Designing an antibody Fv against a Pseudomonas Ig domain

A phenylalanine sits at the end of a strand in the target, a bacterial Ig domain-containing protein from Pseudomonas, just before a loop that begins with a proline and two valines. The structures here are modelled, so every effect on binding is a prediction, not a measurement.

Target sequence: MTKENEPTQALPPQIQAPAANTTVPSPVTISGLVPLEGATVTVEDSTGKLGVAVAIGHNWSLTVVMTPGAHHISAYVSFPVVSGSTERKFVVK

Starting design: VH: EVQLLESGGGLEQPGGSLRLSCVVSGFTSDNNYSNWVRQAPGKGLEWVAIIRSKSDYKYHADSVKGRFTISRDDSKNTLFLQMNNLRAEDTAVYYCTTHRVTSPDDLQVFWGQGTLVTVSS VL: DIVMTQSPLSLPVSPGEPASISCRSTQSRKEKVHSSLDWYLQKPGQSPQLLIYLIDIRASGVPDRFSGSGSGTYFTLKISRVEAEDFGVYYCVQRSGFITTFGQGTKLEIK

Backbone model:
């Protein structure tokens, strides 16, 4: 019962940019919010870690050079605790 | 300049209780997590519990769940571990630890020097 | 129920030689849970100190002879040339959710 609904355990970050299914240029700014102030957010895709950002307050941002084409990324809090992920799809031109 | 100082360790009998304290100085721990970690004599490290500053968000290792309770007093920047129903296997040095992150390349983890708890009949 | 297994448990080495320590995690069938891996060194009589976090990032002040790597359930700490100050017990540490799990330790000792 309690382990199914632990509301404060490792809440994932929100991804605000790029907006879902849009086309953006490289370098791509990937950004959003995190419930835990000052948390470290790791962003990765199928090739591995794209980068790491430390939130300023609730806001996190990472700028990554990415190849043209479709991309599917995951973001999660990786420090001081480890969260589940939030995913985002977009296209790089 | 950051210091963590544990206190409250000592000798206790099985079934007894102790309360550990950890005073953090030189650093404000807003929106931070702190942990207790223990080390039995001659053995490795074992995580005990975690708590978030300015909240009641806490979690305990299965080995101590129901017997130990982590807590904090944010106004005194102090971390506590209430240990009830002590067992011989709880004998260990108890460390408090916390962290500060300013950038992806600037993570600092701070440990106290530890306080010894001995549980023996 | 995650268990972190280090190998070897004791590693005798002469100064100047390389050293490699491995760490393996047993993962449950719940494979969508993220985790991260760190490495600590505990020198005799001292509290543990962070060496590597997030698999491969050296903590501030840690010499570049230390490197971390790995993915999935298998991770490695390497020391390219062991120095006198490197002797002690090395722990891998996996964090997942709010839970932290330590390996049993690897004692790096003079051959």
């Amino acid at each position: 019962m309690t382990k199914e609904n632990e509301p404060t355990q490792a809440l994932p970050p929100q991804i605000q940019a790029p907006a879902a299914n849009t086309t953006v240029p490289s370098p791509v700014t990937i950004s959003g919010l995190v419930p835990l102030e000052g948390a470290t957010v790791t962003v990765e895709d199928s090739t591995g870690k794209l980068g790491v950002a430390v939130a300023i307050g609730h806001n996190w941002s990472l700028t990554v050079v990415m190849t043209p084409g479709a991309h599917h990324i995951s973001a999660y809090v990786s420090f001081p605790v480890v969260s589940g992920s939030t995913e985002r799809k977009f296209v790089v031109k | 300049e950051v210091q963590l100082l544990e206190s409250g360790g000592g000798l206790e009998q099985p079934g007894g209780s102790l309360r550990l304290s950890c005073v953090v100085s030189g650093f404000t721990s807003d929106n931070n997590y702190s942990n207790w970690v223990r080390q039995a004599p001659g053995k490795g490290l074992e995580w005990v519990a975690i708590i978030r500053s300015k909240s009641d968000y806490k979690y305990h290792a299965d080995s101590v769940k129901g017997r130990f309770t982590i807590s904090r007093d944010d106004s005194k920047n102090t971390l506590f571990l209430q240990m009830n129903n002590l067992r011989a296997e709880d004998t260990a040095v108890y460390y408090c630890t916390t962290h500060r992150v300013t950038s992806p390349d600037d993570l600092q983890v701070f440990w106290g020097q530890g306080t010894l708890v001995t549980v023996s009949s | 129920d995650i268990v972190m297994t280090q190998s070897p448990l004791s590693l005798p080495v002469s100064p100047g030689e390389p050293a490699s320590i491995s760490c393996r995690s047993t993962q449950s069938r719940k494979e969508k849970v993220h985790s991260s891996l760190d490495w600590y060194l505990q020198k005799p009589g001292q509290s543990p100190q962070l060496l590597i976090y997030l698999i491969d990032i050296r903590a501030s002040g840690v010499p570049d002879r230390f490197s971390g790597s790995g993915s999935g359930t298998y991770f490695t700490l390497k020391i390219s040339r062991v120095e006198a100050e490197d002797f002690g017990v090395y722990y891998c540490v996996q964090r997942s959710g709010f839970i932290t799990t330590f390996g049993q330790g690897t004692k790096l000792e003079i051959k």

That phenylalanine is Phe79. Binder residues always carry VH or VL, and residues without a prefix belong to the target. Numbering runs sequentially along each chain.

What happens with VH Val101→Ile + VL His34→Pro, where the CDR-H3 valine touches Val54 and the CDR-L1 histidine touches Tyr76, Gly84 and Ser85? Predicted affinity increases, and this becomes the working design. The isoleucine keeps Val54, and the proline keeps Tyr76 and Gly84. VL Tyr53 now meets Phe79, and the VL Leu54 backbone hydrogen-bonds to Lys49. Added nonpolar bulk or a stiffer loop may be responsible.

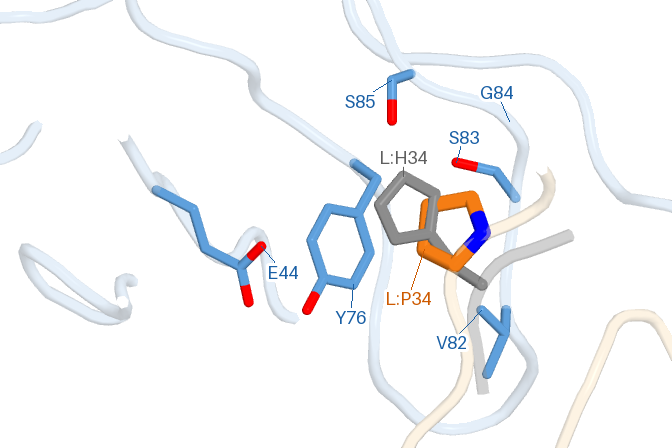
VL His34→Pro near Tyr76, Gly84 and Ser85, with the old side chain gray, the new one orange and target residues blue. In every panel, a dashed line is a polar contact in that particular model; only those that persist from model to model count as bonds in the text.

How does VL Pro34→Asp + VL Tyr53→Ser fare, replacing that proline and the framework tyrosine against Phe79? The step is computed to be strongly unfavorable. No reliable binding pose emerges, perhaps because small polar side chains are poor replacements for rings lying against aromatic residues.

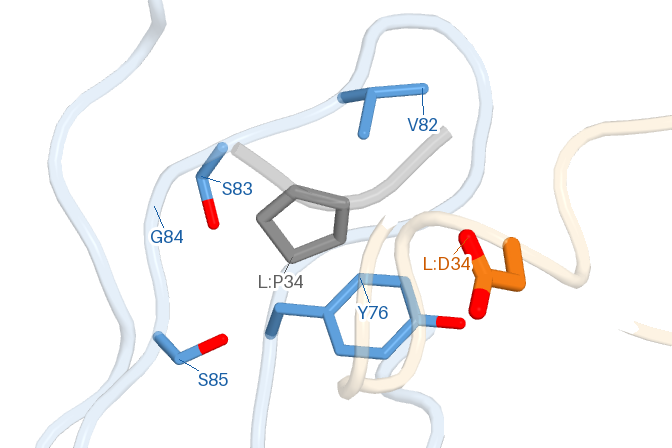
VL Pro34→Asp, overlaid on the earlier pose beside Tyr76 and Gly84.

VH Tyr33 lies against Leu36, Pro80 and Val81, and VH Leu107 against Phe79, so what follows from VH Tyr33→Lys + VH Leu107→Ile? Predicted affinity decreases sharply, and the Fv cannot be placed with confidence. Bringing a charge to a nonpolar patch seems a likelier cause than exchanging leucine for its isomer.

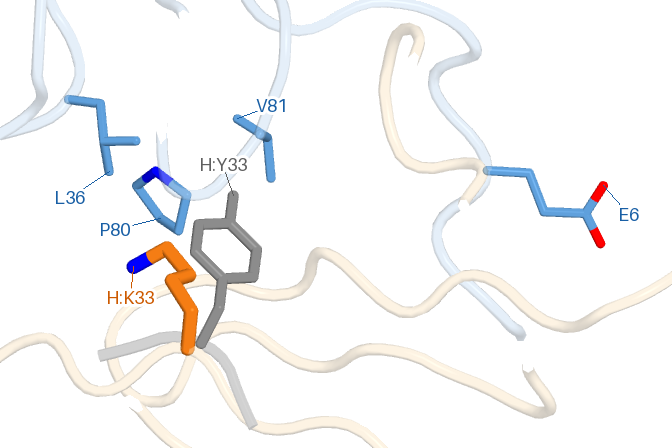
VH Tyr33→Lys with Leu36, Pro80 and Val81.

What about VH Pro104→Lys + VL Ser96→Thr, where the CDR-H3 proline rests on Val52 and Val54 and the CDR-L3 serine grazes Val82? The pair is predicted to destabilize the complex greatly, leaving its geometry uncertain. A flexible, charged lysine may preserve neither the loop's shape nor its fit against the valines.

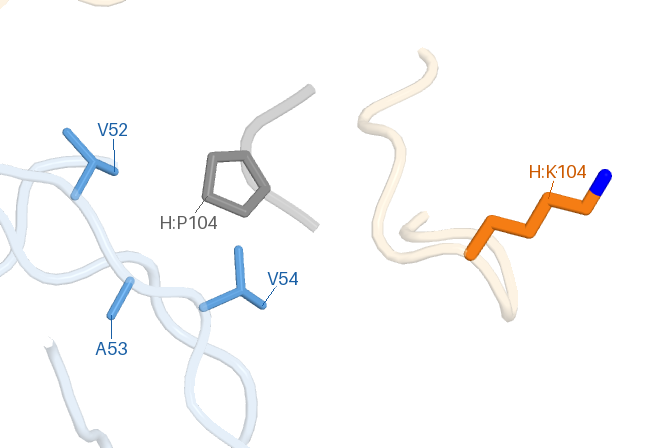
VH Pro104→Lys, superimposed on the earlier pose by Val52, Ala53 and Val54.

What comes of VH Tyr33→Trp + VL Glu31→Pro + VL Ser36→Ala? The tyrosine covers Leu36, Pro80 and Val81, while in CDR-L1 the glutamate has no steady partner and the serine brushes Ser78 and Val82. The modelled interface improves, and all three substitutions enter the working design. Their contacts stay the same, and VH Tyr57 gains Leu36. The broader indole may cover the nonpolar patch better, or the VL changes may steady their loop.

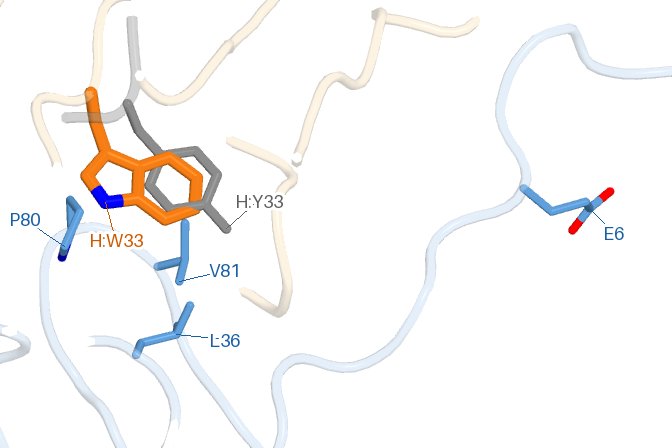
VH Tyr33→Trp beside Leu36, Pro80 and Val81.

How does the complex respond to VH Tyr59→Gln + VH Leu107→Trp + VL Arg95→Asn? The tyrosine touches Thr8 and the leucine Phe79, while the CDR-L3 arginine lies on Phe79 and hydrogen-bonds to the backbone of Ser78 and Pro80. The modelled interface deteriorates badly. The glutamine loses Thr8, the tryptophan meets Thr40 and Phe79, and the asparagine touches Pro80 and Val81 without those hydrogen bonds. It is probably too short to supply them, though the tryptophan's bulk could also disturb its neighbors.

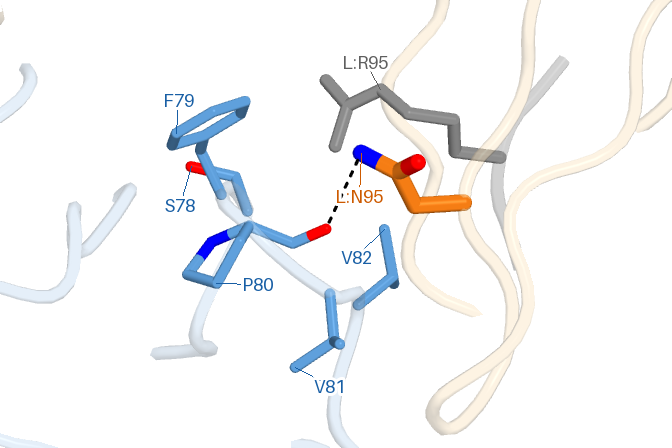
VL Arg95→Asn with Ser78, Phe79 and Pro80.

And VH Leu107→Phe + VL Ser35→Asp + VL Arg95→Glu, which alters the same two partners of Phe79 and a serine skimming Tyr76 and Val82? This is expected to reduce affinity severely, and no dependable pose is found. Glutamate cannot donate hydrogen bonds to backbone carbonyls as arginine does, which plausibly contributes.

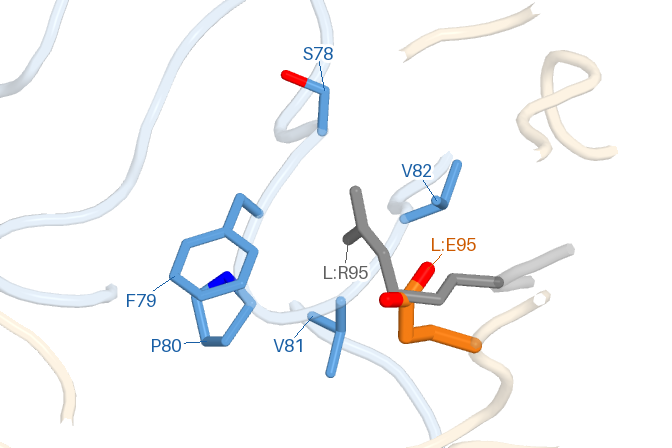
VL Arg95→Glu alongside Ser78, Phe79 and Pro80.

What does VH Pro104→Glu + VL Leu54→Met do? The proline sits on Val52 and Val54, and the CDR-L2 leucine touches Val52 and Ser78 while its backbone bonds to Lys49. Predicted affinity decreases steeply, with the binding mode unresolved. A charge again faces the valines, although methionine may also fit less well than the branched leucine.

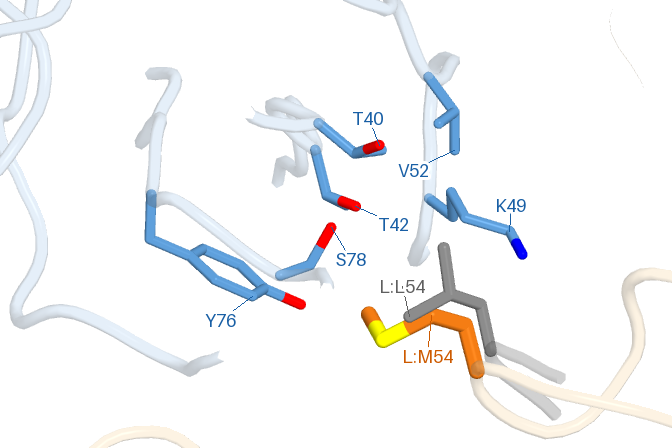
VL Leu54→Met, laid over the earlier pose near Lys49, Val52 and Ser78.

Where does VL Pro34→Leu + VL Ile57→Val + VL Arg95→Lys lead, given that the proline meets Tyr76 and Gly84, the isoleucine Val52, and the arginine Ser78 through Pro80? The combination is computed to be highly unfavorable and yields no trustworthy contacts. Lysine keeps the charge but lacks arginine's flat, branched set of donors, so charge alone may not suffice. The other substitutions could matter as much.

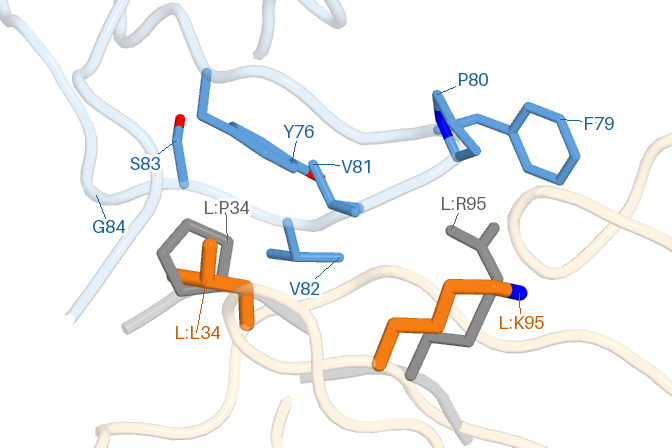
VL Arg95→Lys and VL Pro34→Leu with Tyr76, Phe79, Pro80 and Gly84.

What if the tyrosines against Thr8 and Phe79 change through VH Tyr59→Phe + VL Tyr53→Leu? The modelled interface deteriorates markedly. The phenylalanine only grazes Glu6 and Pro7. The leucine keeps Phe79, but VL Arg95 no longer rests on it, and VL Leu54 and VL Ile57 leave Val52. Other contacts form, including a hydrogen bond from VH Arg52 to the Glu37 backbone, so the contacts do not readily explain so large a loss.

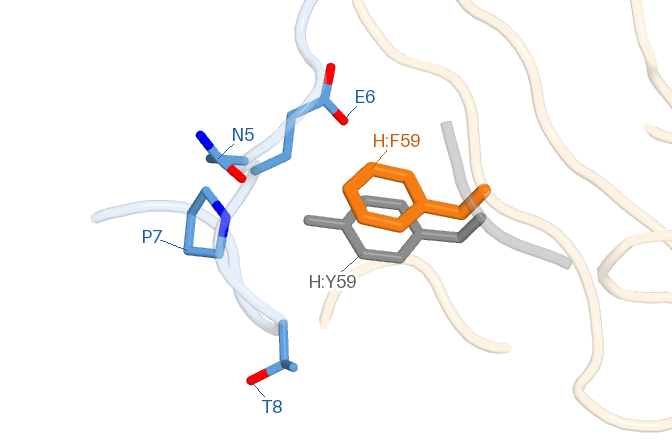
VH Tyr59→Phe near Glu6, Pro7 and Thr8.

What is the effect of VH Arg52→Pro + VL Tyr53→Arg + VL Leu54→Tyr? The arginine brushes Leu36 and Glu37, the tyrosine touches Phe79, and the leucine engages Lys49, Val52 and Ser78. The step is predicted to destabilize the complex substantially. VH Pro52 meets Leu36, VL Arg53 finds no steady partner, and VL Tyr54 hydrogen-bonds to Glu44 and Tyr76. The pose shifts, taking VH Trp33 off Val81 and VH Tyr57 off Leu36. The new bonds apparently cannot repay the disturbed packing.

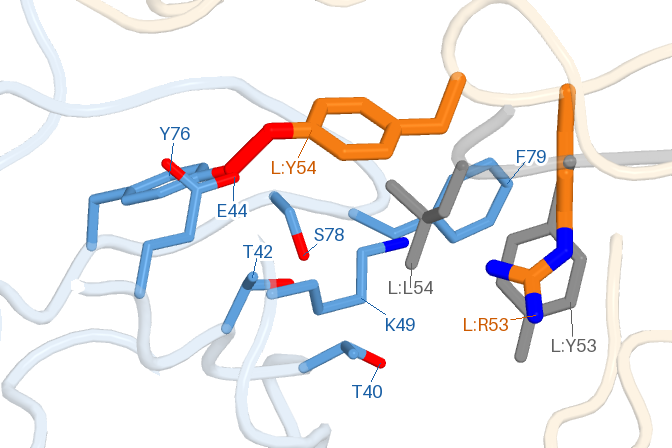
VL Leu54→Tyr and VL Tyr53→Arg among Glu44, Lys49, Tyr76 and Phe79.

How about VH Arg52→Asp + VH Leu107→Ile + VL Ser96→Tyr, at residues that respectively brush Leu36 and Glu37, press on Phe79 and graze Val82? Predicted affinity is about unchanged, and the working design stays as it is. The aspartate has no steady contact, the isoleucine keeps Phe79, and the tyrosine skims Gln9 and Val82. This suggests that two peripheral positions are tolerant, and that lysine was the trouble when VH Leu107→Ile appeared earlier.

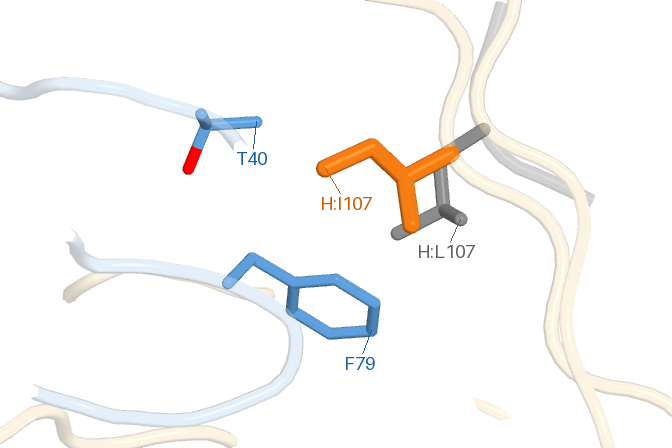
VH Leu107→Ile beside Thr40 and Phe79.

What results from VL Gly97→Trp + VL Phe98→Val? In CDR-L3, the glycine shares a backbone-to-backbone hydrogen bond with Val82, and the phenylalanine spans Thr8, Gln9, Ala10 and Val81. The pair is expected to reduce affinity greatly, and the Fv has no clear placement. Tryptophan may obstruct the close backbone approach, while valine is probably too small to bridge both target segments.

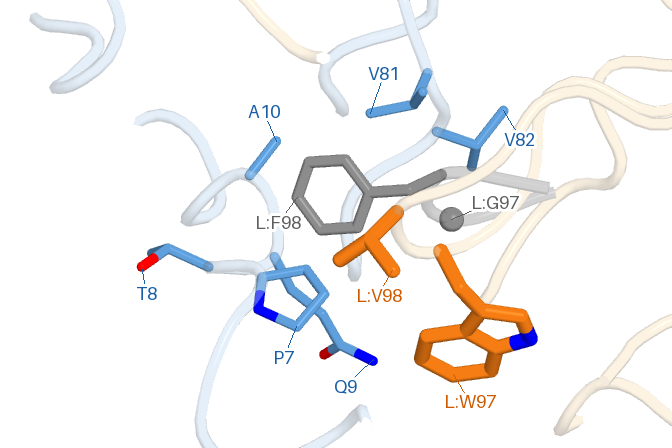
VL Phe98→Val and VL Gly97→Trp with Thr8, Gln9, Ala10, Val81 and Val82.

How does VH Pro104→Ile + VL Asp56→Thr + VL Gly97→Pro turn out, replacing the proline on Val52 and Val54, the aspartate salt-bridged to Lys49 and the glycine bonded to Val82? It is computed to be very unfavorable, without a credible pose. Threonine cannot form a salt bridge, and proline restricts the backbone and lacks an amide hydrogen, so several causes are plausible.

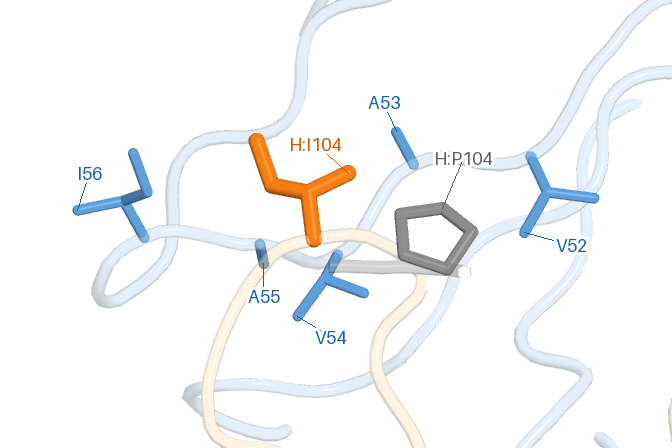
VH Pro104→Ile, placed on the earlier pose by Val52, Ala53 and Val54.

What follows VH Arg52→Lys + VH Pro104→Phe + VL Pro34→Trp? The arginine lightly touches Leu36 and Glu37, the VH proline meets Val52 and Val54, and the VL proline meets Tyr76 and Gly84. Predicted affinity decreases by a wide margin, and the arrangement is uncertain. Large aromatics may not fit where compact prolines sit.

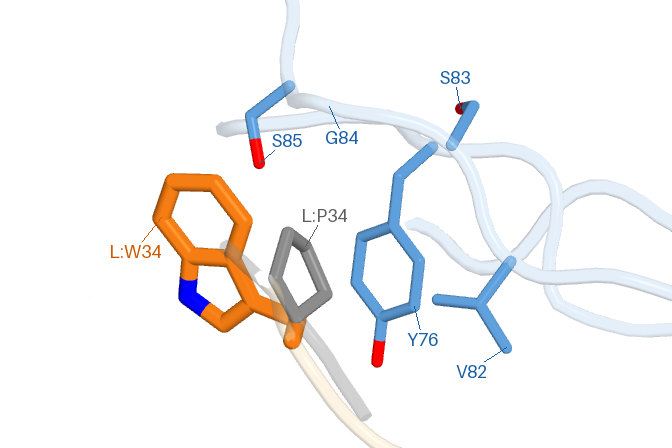
VL Pro34→Trp, overlaid on the earlier pose near Tyr76 and Gly84.

What does VH Asn31→Asp + VL Arg95→Asn bring, with the CDR-H1 asparagine against Glu37 and the arginine along Ser78 through Pro80? It is predicted to destabilize the complex strongly, and no firm pose results. Aspartate may repel Glu37, adding to the likely loss of the arginine's hydrogen bonds.

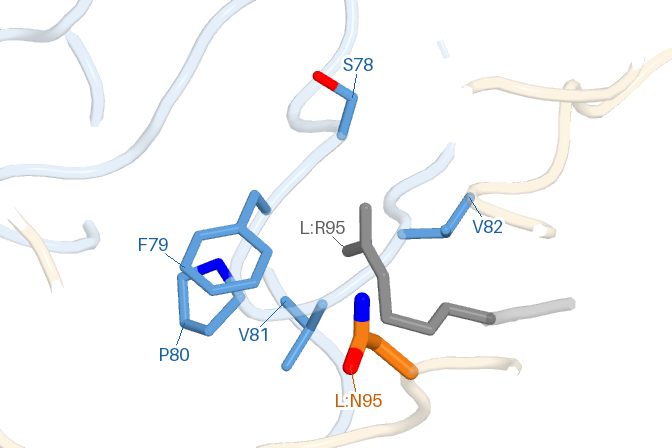
VL Arg95→Asn beside the stretch from Ser78 to Val82.

And VH Leu107→Asp + VL Pro34→Ile + VL Ser96→Phe, where the leucine touches Phe79, the proline Tyr76 and Gly84, and the serine just reaches Val82? Together they are expected to reduce affinity sharply. The new contacts are unknown, but a carboxylate is probably a poor partner for the Phe79 ring, and CDR-L1 may loosen without this proline.

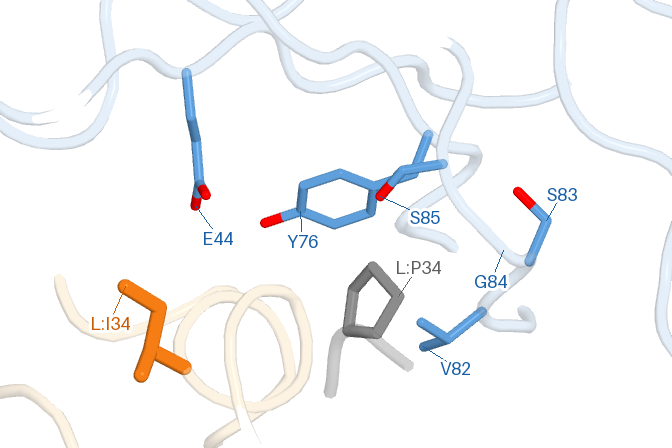
VL Pro34→Ile, superimposed on the earlier pose beside Tyr76 and Gly84.

How does VH Tyr57→Ser + VH His99→Phe + VL Leu54→Lys compare? The tyrosine touches Leu36, the histidine Phe79 and Pro80, and the leucine Lys49, Val52 and Ser78. This step is computed to be deeply unfavorable, leaving the pose in doubt. Serine may give up Leu36 and lysine may repel Lys49, while the histidine's part cannot be separated.

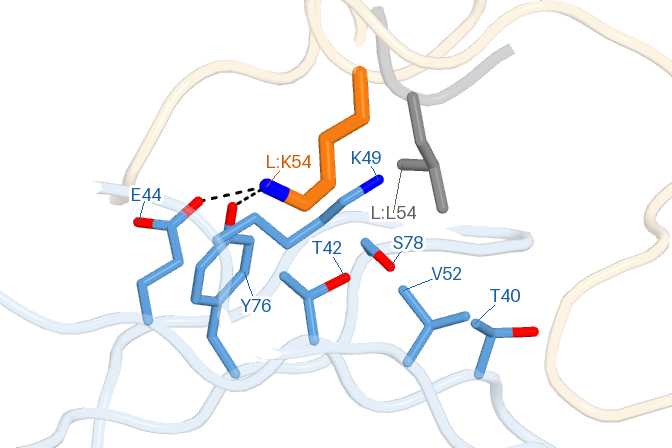
VL Leu54→Lys with Lys49, Val52 and Ser78.

The best design overall carries VH Tyr33→Trp + VH Val101→Ile + VL Glu31→Pro + VL His34→Pro + VL Ser36→Ala. Its interface is modelled with confidence, and the set is expected to enhance affinity greatly over the start, though no substitution is tested alone.

Final design: VH: EVQLLESGGGLEQPGGSLRLSCVVSGFTSDNNWSNWVRQAPGKGLEWVAIIRSKSDYKYHADSVKGRFTISRDDSKNTLFLQMNNLRAEDTAVYYCTTHRITSPDDLQVFWGQGTLVTVSS VL: DIVMTQSPLSLPVSPGEPASISCRSTQSRKPKVPSALDWYLQKPGQSPQLLIYLIDIRASGVPDRFSGSGSGTYFTLKISRVEAEDFGVYYCVQRSGFITTFGQGTKLEIK

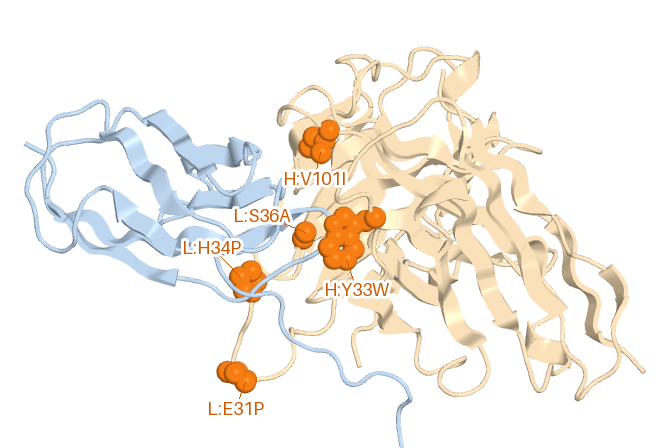
The whole final complex, with the target pale blue, the binder pale orange and side chains that differ from the start as orange spheres.

The predictions favor a binder that surrounds Phe79 and hydrogen-bonds to the neighboring backbone. VH His99, VL Tyr53 and leucine or isoleucine at VH 107 line this site, while VL Arg95 and VL Gly97 supply the bonds. Large aromatics suit VH 33, over Leu36, Pro80 and Val81, and VL 98, between Thr8 through Ala10 and Val81. Nonpolar VH Ile101, VH Pro104 and VL Leu54 cover Val52 and Val54, compact VL Pro34 meets Tyr76, and VL Asp56 pairs with Lys49.

Because substitutions come in groups, each preference is an inference. Even so, the predictions argue against putting charges on the nonpolar patches and against replacing VL Arg95, VL Gly97, VL Leu54, VL Pro34 or VH Pro104. They leave more room for variation at the rim, at VH 52 and VL 96.